Student: The target is bacterial small ribosomal subunit protein uS15.

Target sequence: MLKKEEKEQIIKLAQMHEKDTGSSGVQFLLLTAKINSLEDHVKKHKKDKQTQRTLLKLYAKRRKLRKYLIENYPEIYTKIRELL

Starting nanobody, numbered sequentially along its chain: QVQLQESGGGLEQAGDSLRLSCAASGLPLVLSEMGWFRQAPGKEREFVAYISYSGGSTYYTNSVKGRFTISRDNAKNTVYLQMNSLKPEDTAVYYCARLRKGGNYYNEGDYNYWGQGTQVTVSS

Backbone model:
Amino acid sequence: MLKKEEKEQIIKLAQMHEKDTGSSGVQFLLLTAKINSLEDHVKKHKKDKQTQRTLLKLYAKRRKLRKYLIENYPEIYTKIRELL
Amino acid sequence: QVQLQESGGGLEQAGDSLRLSCAASGLPLVLSEMGWFRQAPGKEREFVAYISYSGGSTYYTNSVKGRFTISRDNAKNTVYLQMNSLKPEDTAVYYCARLRKGGNYYNEGDYNYWGQGTQVTVSS
């Protein structure tokens, strides 16, 4: 789970690299950080089916957001890709 | 402009402890898997330690297990290497590095950002 300071760091960094759509780029990065954290959790807790189901929903959400960014804000997506 | 900056290196006696820091800029470390490598004079750079996104998984090369501890403070955007029970064989330049998505933690070529290094010298 992301701490307040971690979320703020992502928000500030995304806003510094985005001029007009920081909420979409910020949402993608925050979603990615949450996904990474839950992936770490499921590696250690292989029987946690609730978290596995949550991950599937988050993967789908990120895929839709990625498509949106590629189609509407490709320069922002290029910069985000450098962070991954 | 992602930058990694190591600090905390120095001259130590065998048996002493030292803590290295790796501060990141241009990159929230919460999005990164991180590693430490070292290079002794005349040798190839070698893997030392790895830490996952949240710190839930860590791995170490055999020669440092039980003596070194990798940790992270994502709020401070910093990774640490606590080095206890130092030996002359630990003398090297220590580098922090960021593992690319999908890379293998022990493979130097899978790290896409590197710090400049900090010298650690251990005398007997």

All structures and all effects on binding here are computed, not measured.

What happens with methionine in place of the binder's Leu27 and asparagine in place of its Tyr53?

Tutor: Leu27 rests on target Leu83, while Tyr53 lies against target Asn36 and Asp40, its backbone hydrogen-bonding to the latter. Predicted affinity falls. The variant has no reliably modelled placement, so neither replacement can be singled out.

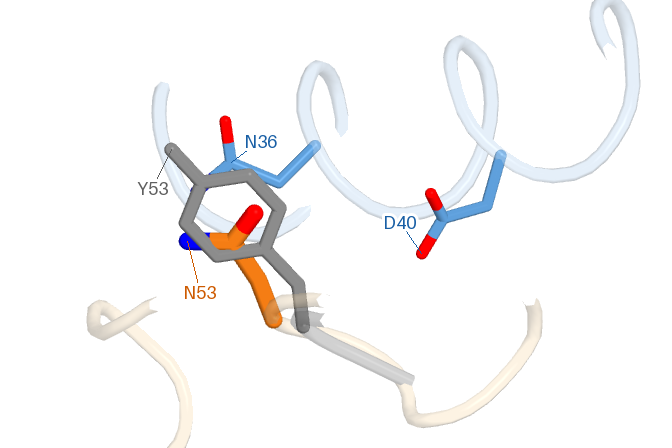
Asparagine (orange) in place of Tyr53 (gray), with target Asn36 and Asp40 (blue). Throughout, dashed lines are the polar contacts of just the one model drawn; the text counts only contacts that most of the models share.

Student: And glutamine in place of Tyr53, with leucine in place of Gly56?

Tutor: Tyr53 meets target Asn36 and Asp40, and the Gly56 backbone bonds to target Lys44. This variant comes out behind in the prediction, with no dependable bound structure. Losing a ring or a flexible glycine might unsettle their loop, CDR2.

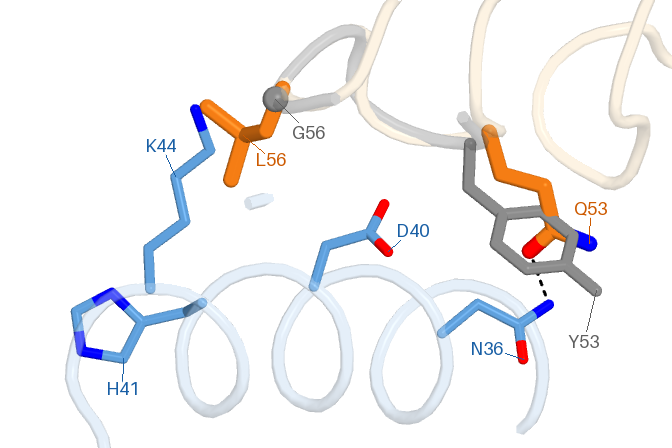
Glutamine in place of Tyr53 and leucine in place of Gly56, near target Asn36, Asp40 and Lys44.

Student: What about phenylalanine in place of Tyr53 and tyrosine in place of Ser54?

Tutor: Both old residues hydrogen-bond to target Asp40, Ser54 through side chain and backbone alike. Predicted binding is improved, making this the running best. Phe53 stays on target Asn36, while Tyr54 keeps the backbone bond and spreads over target Asn36, Ser37 and Asp40. Elsewhere, bonds form to target Asn36 and Asp40 and break at Lys44 and Glu82, and binder Leu31 reaches target Leu84. Broader coverage of the helix may help, though the replacements came together.

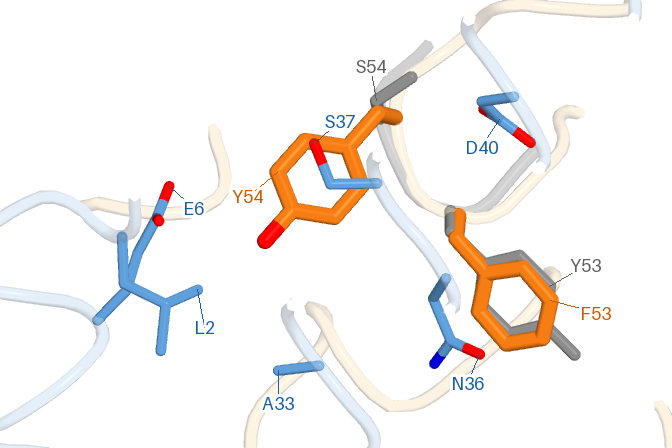
Phenylalanine in place of Tyr53 and tyrosine in place of Ser54, near target Asn36, Ser37 and Asp40.

Student: On that design, what does serine in place of Val30 do?

Tutor: Val30, in CDR1, touches target Glu6, Ile10 and Ala33, and its backbone bonds to target Asn36. Predicted affinity rises, and the serine is carried forward. It keeps only the backbone bond, but binder Tyr54 now touches and hydrogen-bonds to target Glu6. The smaller side chain perhaps lets those two meet.

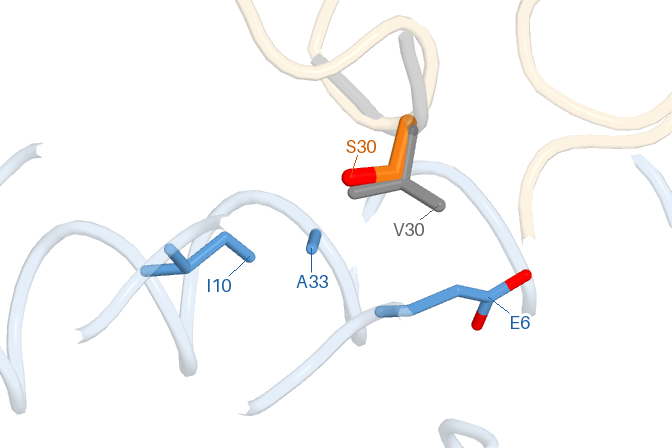
Serine in place of Val30, with target Glu6, Ile10 and Ala33.

Student: How about phenylalanine in place of Tyr54 and isoleucine in place of Arg98?

Tutor: Tyr54 links target Glu6 with the Asp40 helix, and Arg98, in CDR3, bonds to the backbone of target Leu83 and Leu84. Predicted affinity falls sharply, and no trustworthy complex emerges. Both replacements remove hydrogen-bonding groups, so either could be responsible.

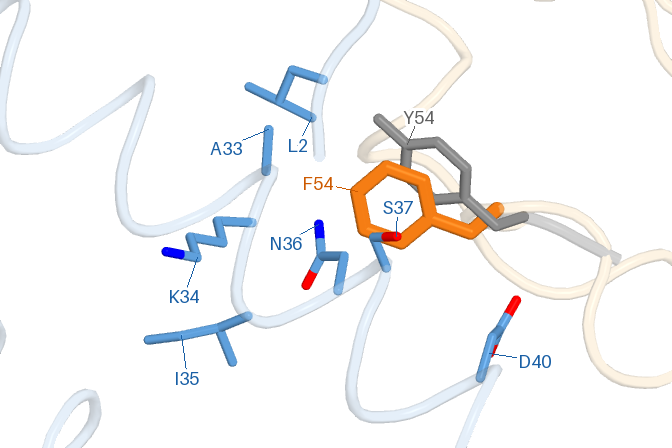
Phenylalanine in place of Tyr54, overlaid on the earlier design's pose near target Asn36, Ser37 and Asp40.

Student: Suppose phenylalanine in place of Tyr54 comes instead with tryptophan in place of Tyr113?

Tutor: Tyr54 has the same contacts, and Tyr113 only grazes target Glu82. Predicted binding is essentially unchanged, so the running best stands. Trp113 remains peripheral; Phe54 gives up target Glu6 but keeps the helix contacts and adds target Leu2. The hydroxyl seems dispensable, which points to isoleucine at 98 as the previous problem.

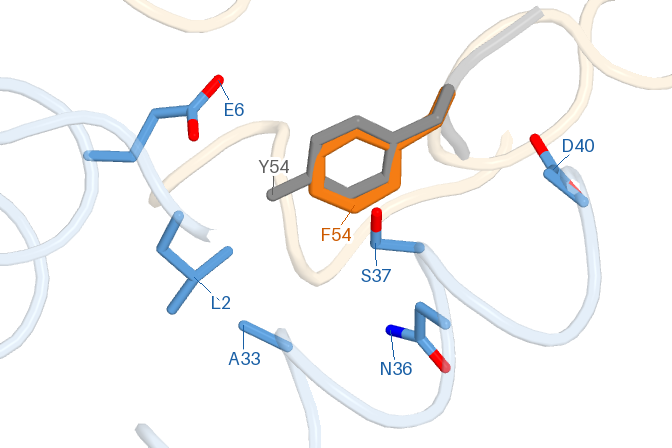
Phenylalanine in place of Tyr54, with target Leu2, Glu6, Asn36 and Asp40.

Student: What of lysine in place of Arg98 and histidine in place of Asn112?

Tutor: Arg98 holds the backbone at the target's C-terminal end, while Asn112 has no lasting contact. The pair comes out ahead in the prediction and joins the running best. Lys98 keeps those bonds and also lies against target Leu84, whereas His112 merely brushes that end. Binder Leu27 and Leu31 pick up target Leu83 and Leu29 respectively, although binder Lys101 nears the like-charged target Arg66. Closer hydrophobic packing is a plausible reason, with neither replacement isolated.

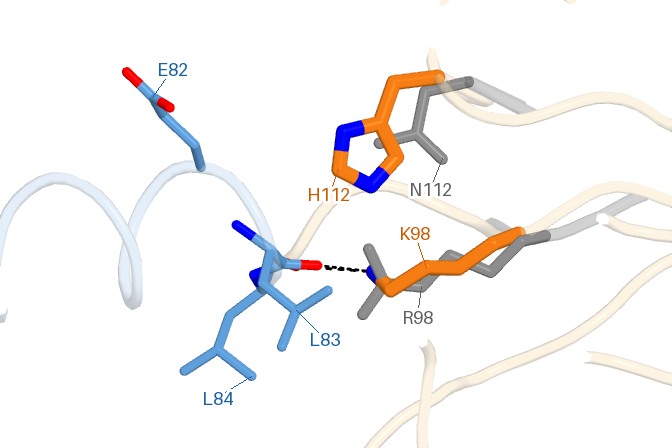
Lysine in place of Arg98 and histidine in place of Asn112, with target Glu82, Leu83 and Leu84.

Student: And tyrosine in place of Phe53, plus leucine in place of Lys98?

Tutor: Phe53 sits on target Asn36, and Lys98 bonds to target Leu83 and Leu84. Predicted binding is reduced. Tyr53 adds a backbone bond to target Asp40, but Leu98 makes no persistent contact, and the newly gained packing of binder Leu27 and Leu31 disappears. A likely cause is that leucine's side chain cannot donate hydrogen bonds.

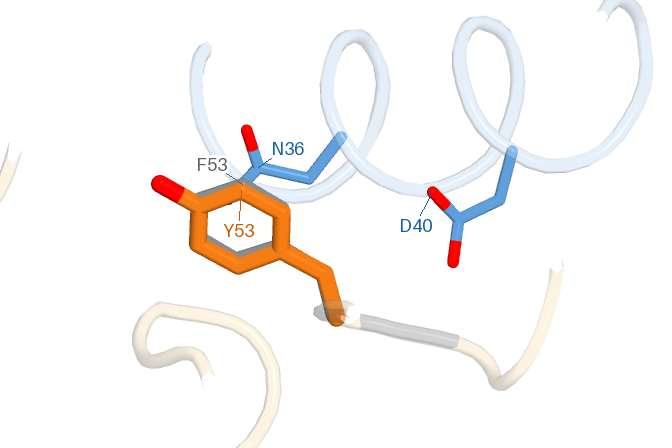
Tyrosine in place of Phe53, with target Asn36 and Asp40.

Student: What follows from histidine in place of Pro28 and aspartate in place of Ser57?

Tutor: Pro28 nestles against target Gln9, Ile10 and Leu13, and Ser57 hydrogen-bonds to target Lys43. Predicted affinity falls, even though His28 bonds to Gln9 and Asp57 forms a salt bridge with Lys43. Packing is lost at target Leu13, Leu29 and Leu83, which may outweigh polar gains that must compete with water.

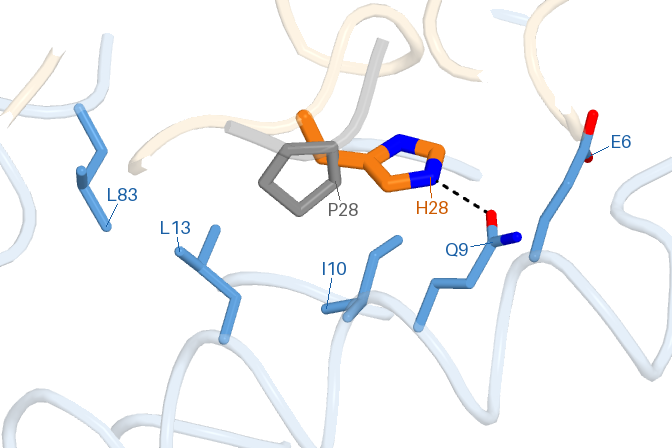
Histidine in place of Pro28, with target Glu6, Gln9, Ile10 and Leu13.

Student: How do aspartate in place of Gly56 and glutamine in place of Lys101 fare?

Tutor: Through their backbones, Gly56 now bonds to target Asp40 and Lys101 to target Leu84; the lysine also sits near target Arg66. The variant comes out behind in the prediction. Both bonds survive, and Gln101 removes the positive pairing. Asp56 adds contacts with target His41 and Lys44 but brings negative charge beside Asp40, so repulsion or the lost glycine could be the cost.

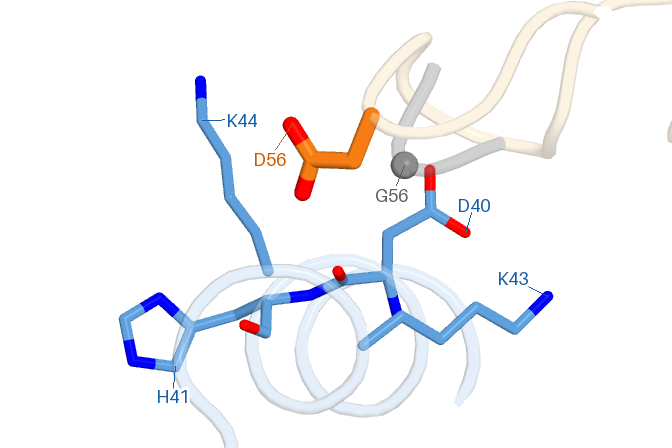
Aspartate in place of Gly56, with target Asp40, His41 and Lys44.

Student: What about leucine in place of Phe53, alone?

Tutor: The ring leans on target Asn36. Predicted binding is greatly reduced. Leucine still reaches Asn36, but binder Ser52, Tyr54 and Gly55 lose their hydrogen bonds to target Asp40. The ring probably props CDR2 in the shape those bonds require.

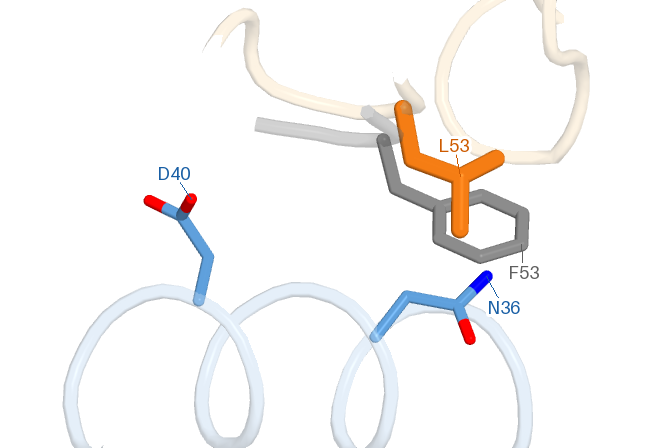
Leucine in place of Phe53, with target Asn36 and Asp40.

Student: And tyrosine in place of Phe53, alone?

Tutor: Starting from that same contact with target Asn36, predicted affinity holds about level, and phenylalanine stays. Tyrosine sits on Asn36 too, so either ring appears to serve. That implicates leucine at 98 in the earlier pairing.

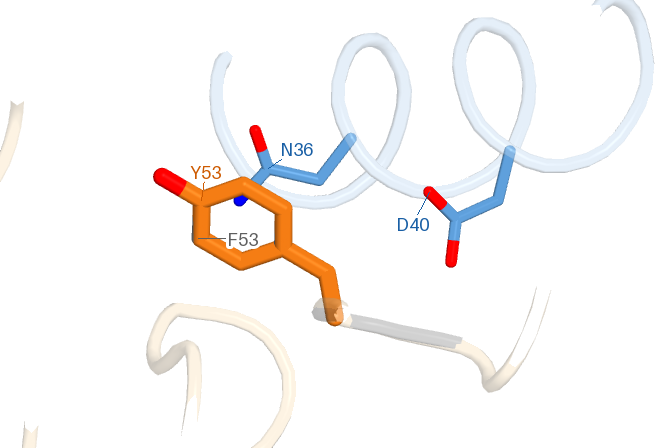
Tyrosine in place of Phe53, beside target Asn36 and Asp40.

Student: What does serine in place of Tyr54 do?

Tutor: Tyr54 covers target Glu6, Asn36, Ser37 and Asp40. Predicted affinity falls steeply. Serine retains only Asp40, and binder Ser57 releases target Lys43. Binder Asn74 gains a bond to Glu6, apparently too little to make up for the ring's broad surface.

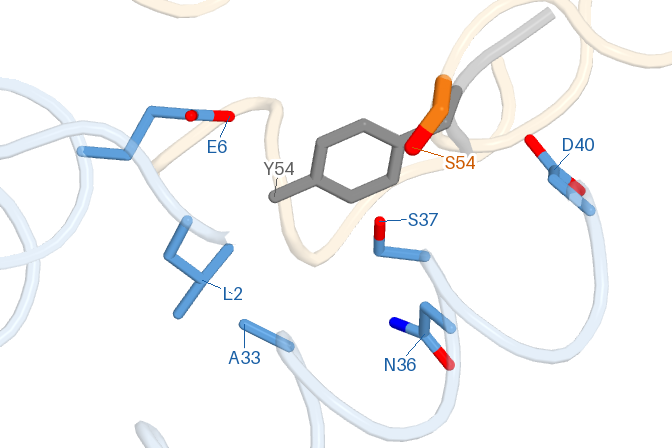
Serine in place of Tyr54, with target Glu6, Asn36, Ser37 and Asp40.

Student: How about arginine in place of Lys101?

Tutor: Lys101 pairs backbone to backbone with target Leu84, close to target Arg66. Predicted binding is about the same, so lysine remains. Arginine preserves the bond and lies near target Arg62 instead, seemingly trading one repulsion for another.

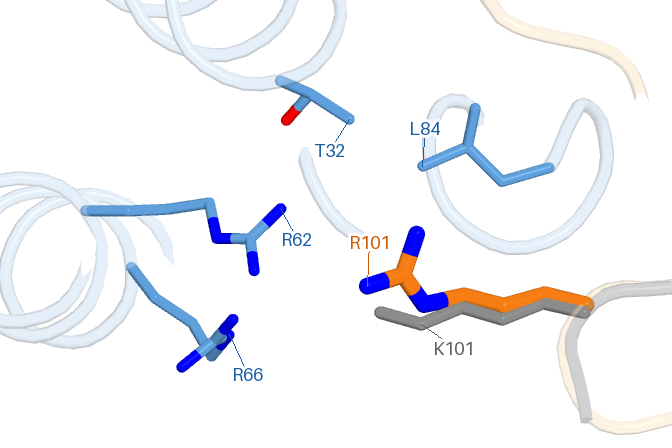
Arginine in place of Lys101, with target Arg62, Arg66 and Leu84.

Student: And both together, serine in place of Tyr54 and arginine in place of Lys101?

Tutor: The tyrosine spans target Glu6 and the Asp40 helix, and the lysine bonds to target Leu84. This combination comes out far behind in the prediction. Arg101 keeps that bond, while Ser54 again reaches only Asp40. Given the single replacements, the missing ring is the likely cause.

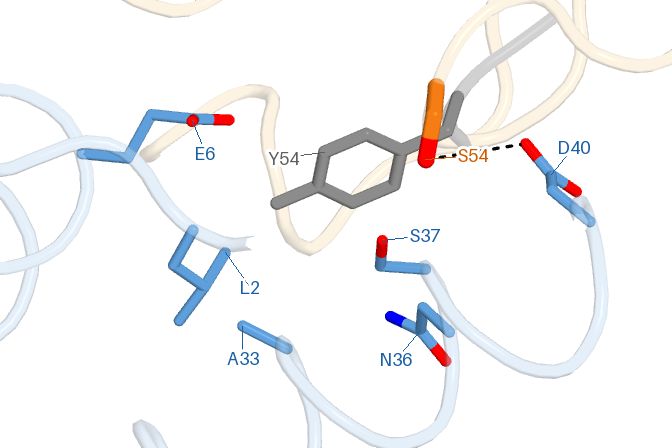
Serine in place of Tyr54, beside target Glu6, Asn36, Ser37 and Asp40.

Student: What happens with aspartate in place of Gly55 and tryptophan in place of His112?

Tutor: The Gly55 backbone bonds to target Asp40, and His112 skims target Glu82, Leu83 and Leu84. Predicted binding is much reduced, and the binder cannot be placed with confidence. Charge repulsion at Asp40 or crowding by tryptophan is conceivable, but there are no contacts to judge by.

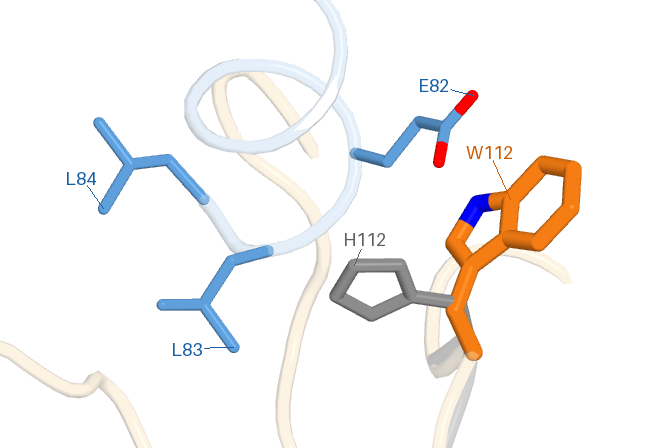
Tryptophan in place of His112, overlaid on the earlier design's pose near target Glu82, Leu83 and Leu84.

Student: What of glutamine in place of Ser52 and serine in place of Gly55?

Tutor: Both old residues hydrogen-bond to target Asp40. Predicted affinity falls a long way. Gln52 touches Asp40 without bonding, Ser55 hardly reaches target Lys44, and binder Gly56 loses its Asp40 bond too. The loop probably needs small residues to curl around that carboxylate, though the two effects cannot be separated.

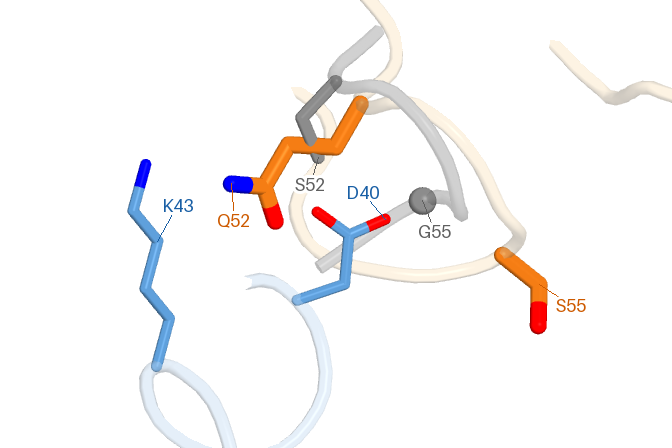
Glutamine in place of Ser52 and serine in place of Gly55, with target Asp40 and Lys43.

Student: And leucine in place of Tyr54?

Tutor: Tyrosine contacts target Glu6, Asn36, Ser37 and Asp40. With leucine, predicted binding is strongly reduced. Only the Ser37 and Asp40 contacts remain, suggesting that a branched hydrophobic group cannot match a flat ring's reach.

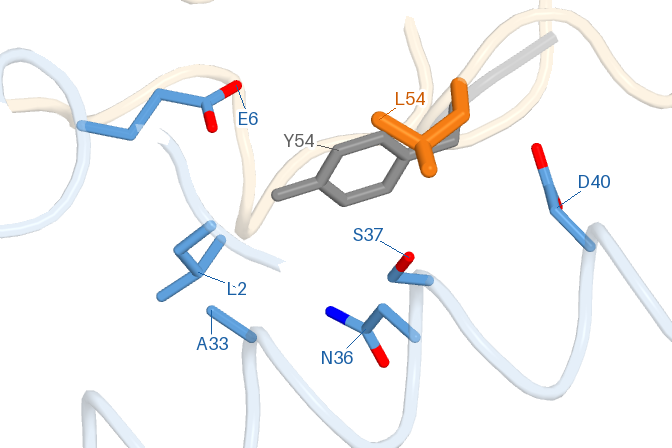
Leucine in place of Tyr54, with target Glu6, Asn36, Ser37 and Asp40.

Student: What about threonine in place of Tyr54?

Tutor: The same tyrosine contacts are at stake. The variant comes out behind in the prediction. Threonine misses target Glu6 and Asn36, and binder Gly55 and Gly56 let go of target Asp40. Its own hydroxyl bonds to Asp40, perhaps explaining a smaller loss than with serine or leucine.

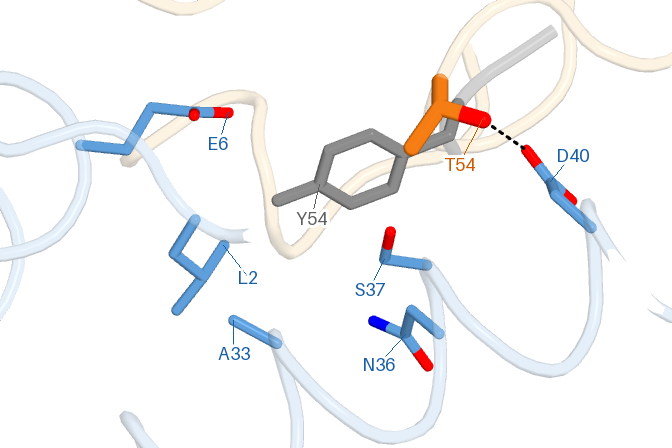
Threonine in place of Tyr54, with target Glu6, Asn36, Ser37 and Asp40.

Student: Which design is best overall?

Tutor: The one carrying Ser30, Phe53, Tyr54, Lys98 and His112. It comes out far ahead of the start in the prediction, with a confidently modelled interface.

Its sequence: QVQLQESGGGLEQAGDSLRLSCAASGLPLSLSEMGWFRQAPGKEREFVAYISFYGGSTYYTNSVKGRFTISRDNAKNTVYLQMNSLKPEDTAVYYCAKLRKGGNYYNEGDYHYWGQGTQVTVSS

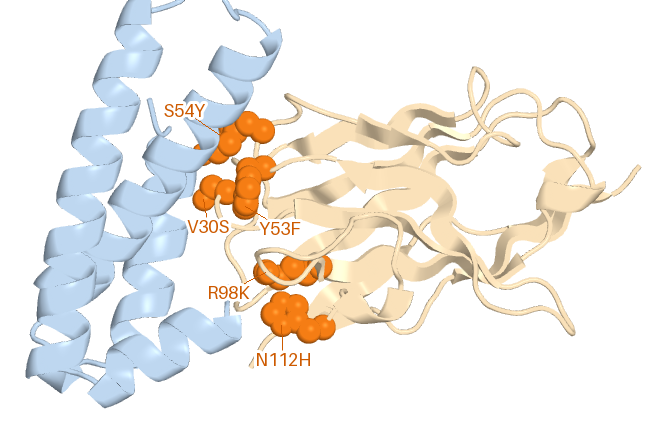
The final complex, with the target pale blue, the binder pale orange and side chains that differ from the start as orange spheres.

Student: So what does this target want from a binder?

Tutor: The predictions favor a CDR2 that surrounds target Asp40 with hydrogen bonds, using small residues at binder positions 52, 55 and 56. They favor aromatic rings at 53 and 54, against target Asn36, where phenylalanine and tyrosine both appear to fit.

In CDR1 they favor serine over valine at 30, while the binder's nonpolar Leu27, Pro28 and Leu31 cover target Ile10, Leu13, Leu29, Leu83 and Leu84. In CDR3 they favor a long, positive hydrogen-bond donor at 98, facing the target's C-terminal backbone.

By the same predictions, avoid nonaromatic residues at 53 or 54 and hydrophobic ones at 98. Paired replacements also caution against extra bulk or negative charge around target Asp40, and against giving up hydrophobic packing for new polar contacts.